The target is a RidA family protein from Actinomycetes: MTLPFSTYRRAGNLVFLSGDVGFDKNGELVAGGLAAETTQTLANIDTKLQDLGLGLADVVSLTCYVTDITDKATMDGAYLEAFQGLPLPTRTTIEVSALPAGLSLEITAVAFDTGR

The starting design is a 94-residue minibinder: GELSPETKAAMDEVAGEAARELIRALLERGETEVSEEELDEYVDRARELYREKHPELAARIKDGDEPELVRMALENIELRSHTAFFHEALAKLR

Structure prediction before any mutation:
Amino acid sequence: MTLPFSTYRRAGNLVFLSGDVGFDKNGELVAGGLAAETTQTLANIDTKLQDLGLGLADVVSLTCYVTDITDKATMDGAYLEAFQGLPLPTRTTIEVSALPAGLSLEITAVAFDTGR
Amino acid sequence: GELSPETKAAMDEVAGEAARELIRALLERGETEVSEEELDEYVDRARELYREKHPELAARIKDGDEPELVRMALENIELRSHTAFFHEALAKLR
């Protein structure tokens, strides 16, 4: 694929992932609104990290882009469930005017690779 | 400028339809990449669908709208293909 971005980039032990969203394995937006999108987005991030030998426990920073900040509590519920028993990363949540494809949420992640 | 909400929704709809068509075809062949030529054809397909399904909006396309249509189409295929191709690639690593 010749799109104008990298799926990830390493800078020393830091791993910068391109943004991810609530599409399932067939490229379809999951049903169930922001809660389902949050669960799927974090699962997709975890799956990409597993390809690198990492996981959600290795995420040190997240930026969450939402189209409706008044629904943040819904995102927070699914978010905390996904991180159950894991160290929590730093996090910023920002409202944006729109996301493509009818999305309610996009998340960018930075992970730390201990190299071991 | 900015496109109207109606125009953005129509562009997202047709870009999504074209992206699903291409992704299904590639997955049926076991492919996990989109060639540059296939990407160009996908954008052309999205333009065709836009004119076909939204002829009144398409008739009002202004000079500044075409780069935005292309940008939205590229974002659509990027977002949709990433998850689908990753899962197909994992299935092949047995």

The site on the target consists mostly of loops, around M1 to T7, D20 to L29 and P100 to L103, together with a helical stretch from Q40 to D51. The binder meets it mainly through helix 4. All structures and effects on binding here are computed, not measured, and may be mistaken. Each design is made from, and compared with, the best so far, called the parent.

What does D12G+R80N+T83Y do to the starting design?

Predicted affinity is lower. In the parent, binder D12 and R80 hydrogen-bond to the backbone of target A101 and G27 respectively, while binder T83 rests against target D24. The variant cannot be placed reliably, but glycine has no side chain, asparagine may fall short of arginine's reach, and tyrosine may crowd the loop.

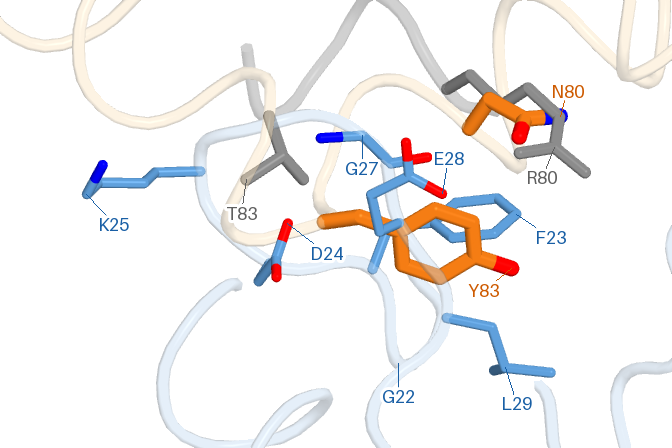
T83Y and R80N are overlaid on the parent's pose near target F23, D24 and G27, with old side chains gray, new ones orange and target residues blue. Dashes in these pictures mark polar contacts in a single prediction; a bond that most other predictions lack is treated as absent in the text.

How does R20K+E75A+E78L fare?

It lowers predicted affinity. The parent's R20 lies against target E28, its E75 against target P100, and its E78 against target L3 and F5. Leucine might seem to suit that last, nonpolar pair, but no dependable binding mode emerges, and the three effects cannot be separated.

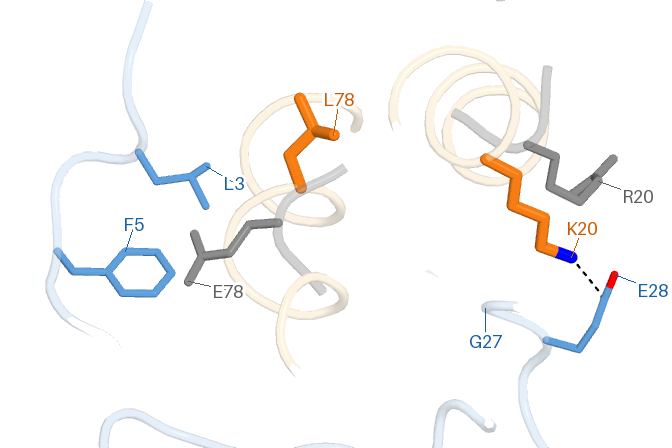
R20K and E78L appear with target L3, F5 and E28.

What follows from F85H alone, in helix 4?

Predicted affinity drops. Binder F85 has no consistent contact with the target, and the variant's placement is uncertain, so contacts do not explain the loss. The hydrophobic ring may support the binder's own fold.

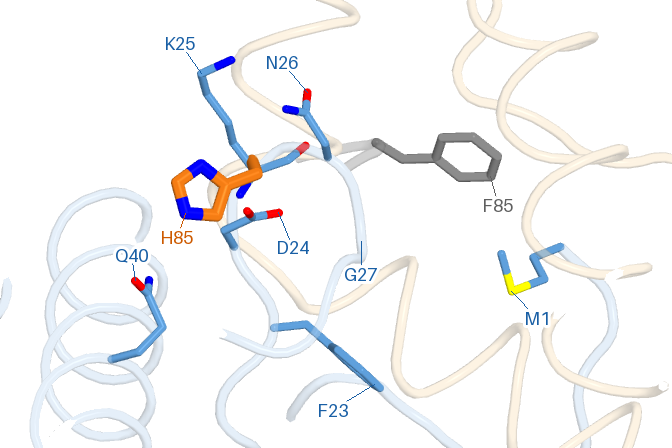
F85H is overlaid on the parent's pose, with target M1, F23 to G27 and Q40.

Where does R24Q+E33F+E78R stand against the parent?

Its predicted affinity is lower. In the parent, binder R24 and E33 only graze target E28 and M1, while binder E78 sits on target L3 and F5. A long, positive arginine may fit that patch poorly, though the modelled complex is too uncertain to tell.

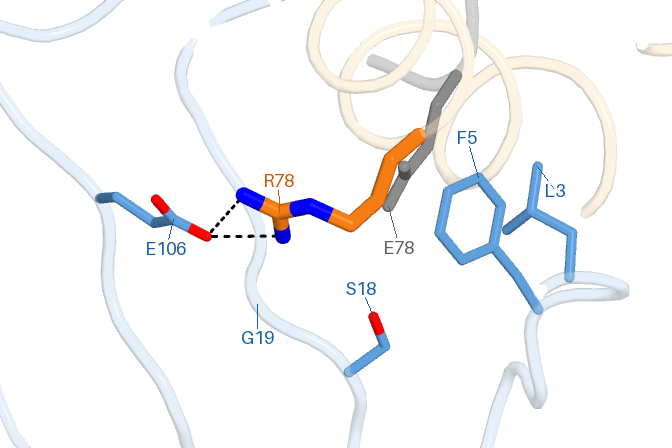
E78R is shown with target L3, F5 and E106.

What is the effect of E36R+L39V+R80E?

The result is lower predicted affinity. Binder E36 and L39, in helix 2, have little to do with the target, whereas binder R80 lies on target F23 and bonds to the G27 backbone. Glutamate cannot donate a hydrogen bond as arginine does, which may be why no clear binding mode is found.

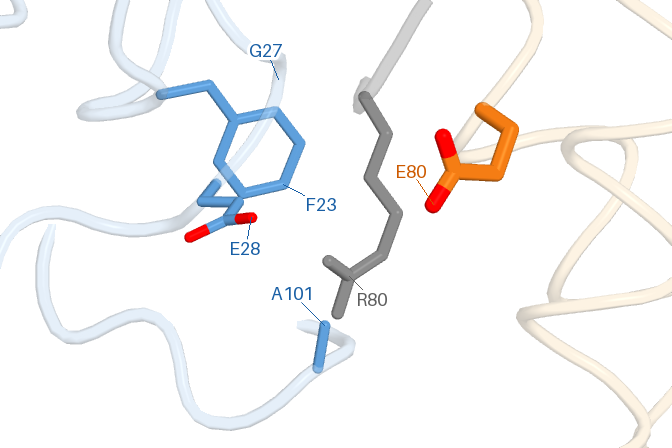
R80E is shown with target F23, G27 and E28.

How does E78Y+R80L+A84V, all in helix 4, compare?

Predicted affinity falls. These edits alter the side chains facing target L3 and F5, F23 and G27, and N26, respectively, and leave the binder's position unresolved. Added hydrophobic surface may not make up for arginine's hydrogen bond, and valine may need more room than alanine has.

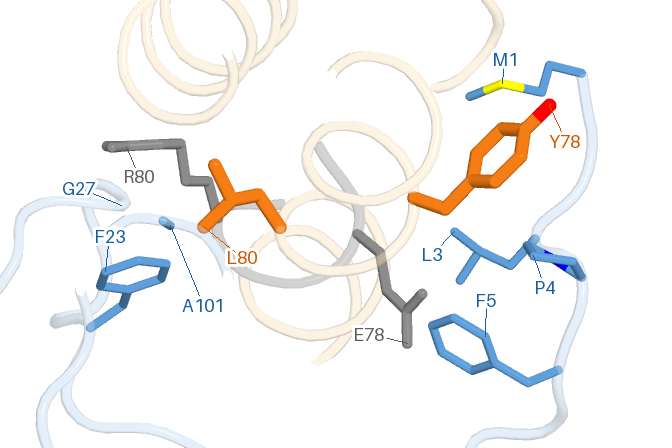
R80L and E78Y appear with target L3, F5, F23 and G27.

What comes of E36D+R80K+F85L?

This design has lower predicted affinity. Of the three original binder residues, only R80 steadily touches the target, and the variant has no trustworthy placement. Lysine keeps the charge but lacks arginine's flat, hydrogen-bonding end group, although losing the binder's F85 ring could also matter.

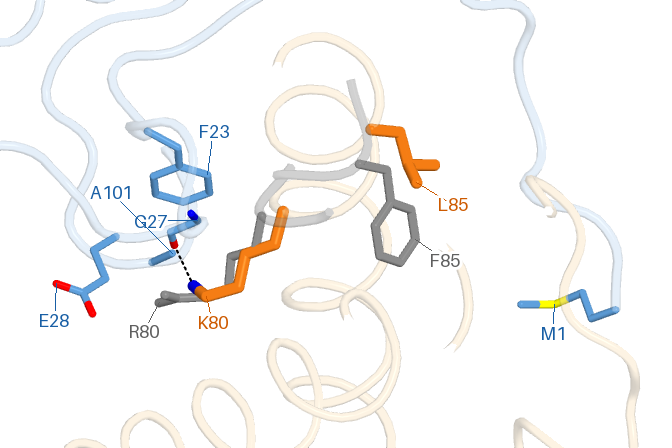
R80K and F85L appear with target M1, F23 and G27.

Which way does S81W move predicted affinity?

It moves it lower. Binder S81, in helix 4, just brushes target M1. With tryptophan there, the complex is no longer modelled convincingly, suggesting too little room for so large a ring.

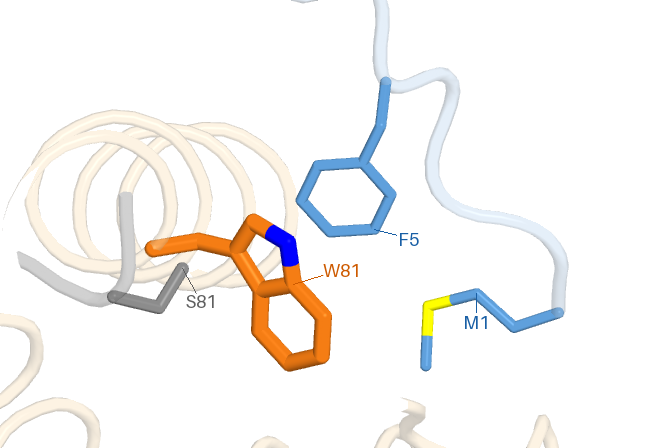
S81W is shown with target M1 and F5.

What happens with V34I+F86M?

Predicted affinity is higher, and this design becomes the parent. In a binder loop, I34 keeps valine's contact with target M1 and adds a backbone-to-backbone hydrogen bond to it. In helix 4, F86 lies on target T47, K48 and D51, whereas M86 lies on N44, T47 and K48. Isoleucine may settle the loop, and flexible methionine may follow the target helix more closely, but neither is tested alone.

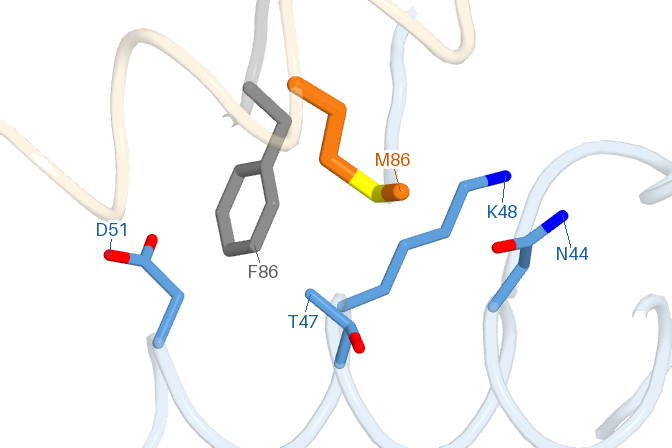
F86M is shown with target N44, T47, K48 and D51.

How does this parent respond to I23V+N76M+R80A?

Its predicted affinity becomes far lower. Before the edits, binder I23 skims target N26 and G27, binder N76 touches target A101, and binder R80 engages target F23 and G27. Alanine offers neither arginine's long packing surface nor its hydrogen bond, a plausible cause, though the variant yields no reliable complex to check.

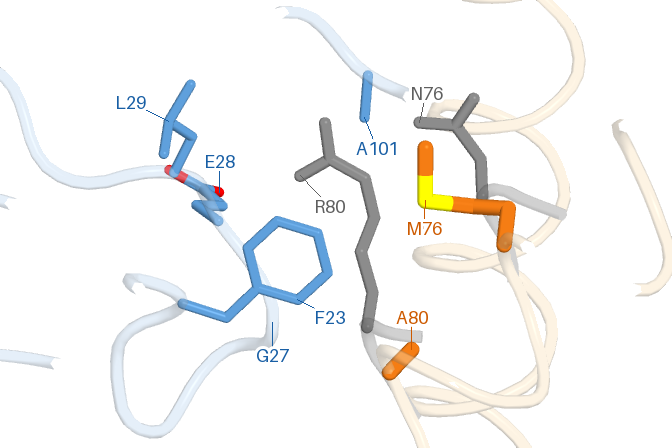
R80A and N76M appear with target F23, G27 and A101.

What does D12N+E41R+T83I bring?

It brings higher predicted affinity, and all three edits carry forward. Binder T83 touches target F23 in the parent, while I83 reaches both V21 and F23, nonpolar neighbours that should suit isoleucine. Binder N12 keeps the contact with target A101, and position 41 has no lasting contact either way. Elsewhere, binder E75 gains a hydrogen bond to the target's A101 backbone, and binder E78 loses touch with target P4. T83I is a plausible contributor, but it is not isolated.

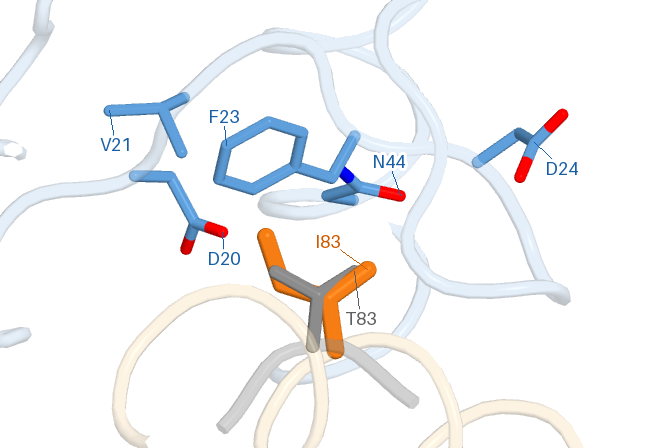
T83I is shown with target V21, F23 and D24.

How does N76E+R80K+L90V turn out?

Predicted affinity is much lower. The parent's N76 meets target A101, its R80 meets target F23 and G27, and its L90 meets target T47 and D51. The new contacts cannot be trusted, but an added charge, a changed hydrogen-bond donor and a shorter hydrophobic side chain could each disturb helix 4's fit.

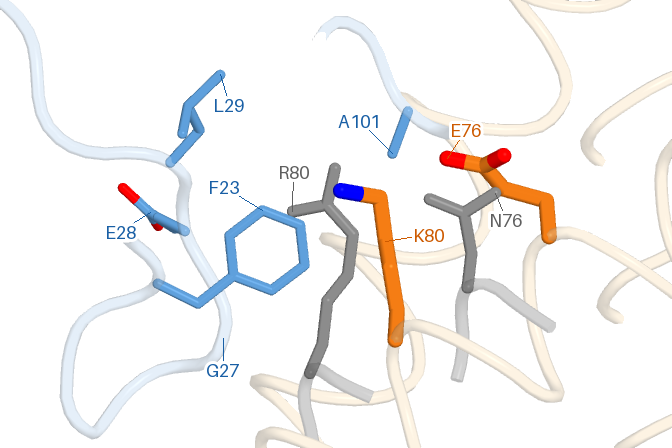
R80K and N76E appear with target F23, G27 and A101.

What results from N12I+E75D+R94Y?

Far lower predicted affinity results. In the parent, binder N12 and E75 engage the target loop at P100 and A101, and binder R94 hydrogen-bonds to target Q50. Aspartate may be too short to keep glutamate's bond to the A101 backbone, and tyrosine may miss Q50, but the variant's position is too doubtful to confirm either.

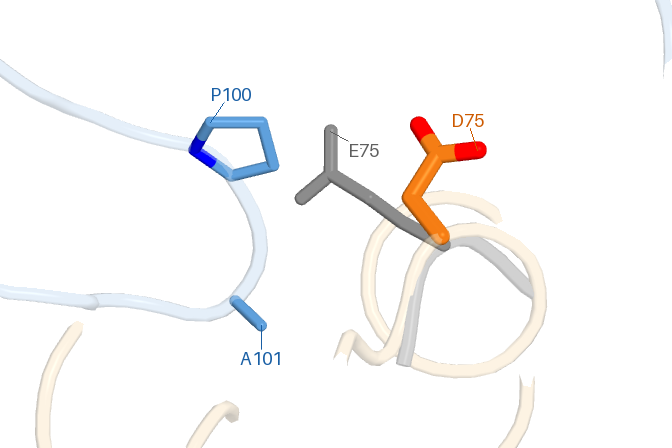
E75D is overlaid on the parent's pose beside target P100 and A101.

What about R20V alone, in helix 1?

Predicted affinity rises, making this the parent. Binder R20 forms a salt bridge with target E28, and valine gives that up while still touching it. Binder R24 takes over the salt bridge, and both it and binder I23 now rest on target N26. The smaller side chain seems to let its neighbours engage the loop.

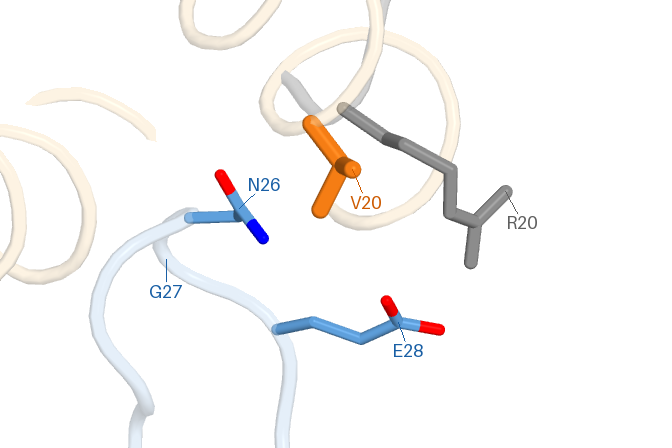
R20V is shown with target N26, G27 and E28.

How does E75L+E78Q+R80I measure up?

It has far lower predicted affinity. The parent's E75 and R80 hydrogen-bond to the backbone of target A101 and G27, and its E78 lies on target M1 and L3. Leucine and isoleucine side chains cannot make those bonds, which may explain why the variant finds no convincing placement.

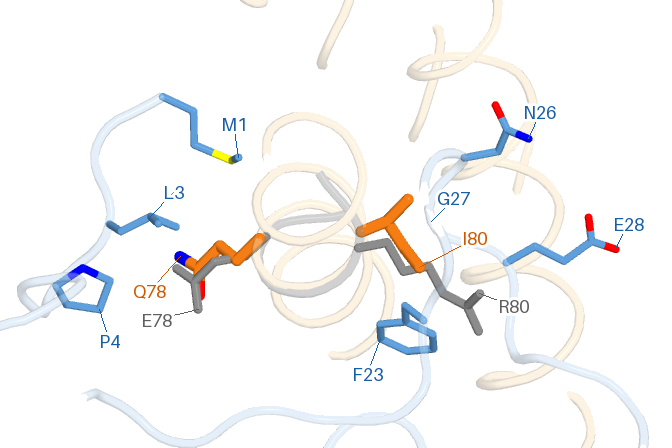
R80I and E78Q are overlaid on the parent's pose near target M1, L3, F23 and G27.

What does I61M+R71A+K92R change?

Predicted affinity is higher, and the edits are kept. Binder position 61 is in a loop, and 71 and 92 are in helix 4. None holds a contact with the target before or after, so the contacts leave this gain unexplained.

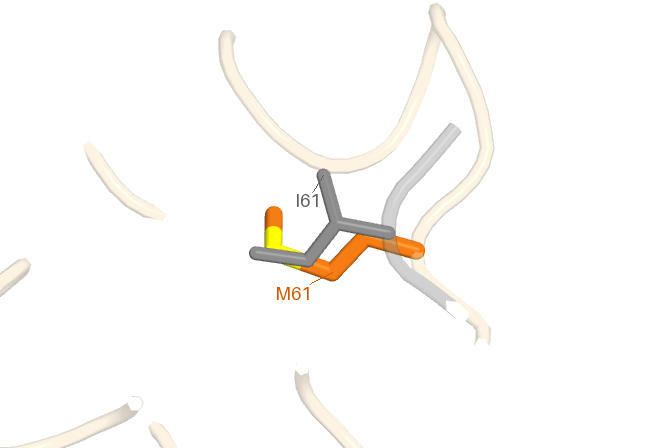
I61M is shown with no target residue near enough to draw.

That design is the best overall, with far higher predicted affinity than the start, and carries D12N+R20V+V34I+E41R+I61M+R71A+T83I+F86M+K92R: GELSPETKAAMNEVAGEAAVELIRALLERGETEISEEELDRYVDRARELYREKHPELAARMKDGDEPELVAMALENIELRSHIAFMHEALARLR

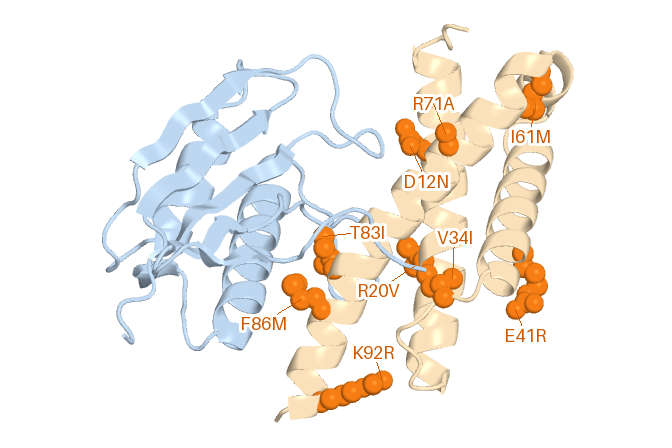
The final complex has the target in pale blue and the binder in pale orange, with side chains that differ from the start as orange spheres.

Against this target, the predictions favor a helix 4 that combines nonpolar packing with long polar side chains reaching the target's backbone. Binder L79 and I83 cover target V21, F23 and P100, while binder E75 and R80 bond to target A101 and G27. Binder M86 and L90 lay aliphatic side chains along the target helix, where binder H87 bonds to N44. At the edges, the favored pattern is a hydrophobic binder I34 on target M1, and a compact binder V20 with R24 supplying the positive charge for target E28.

The predictions disfavor tryptophan at binder position 81 and histidine at 85. Every design that replaces binder E75, E78 or R80 also has lower predicted affinity, even when the charge is preserved. Those edits always come with others, so keeping these three residues is prudent, though none is shown to be essential on its own.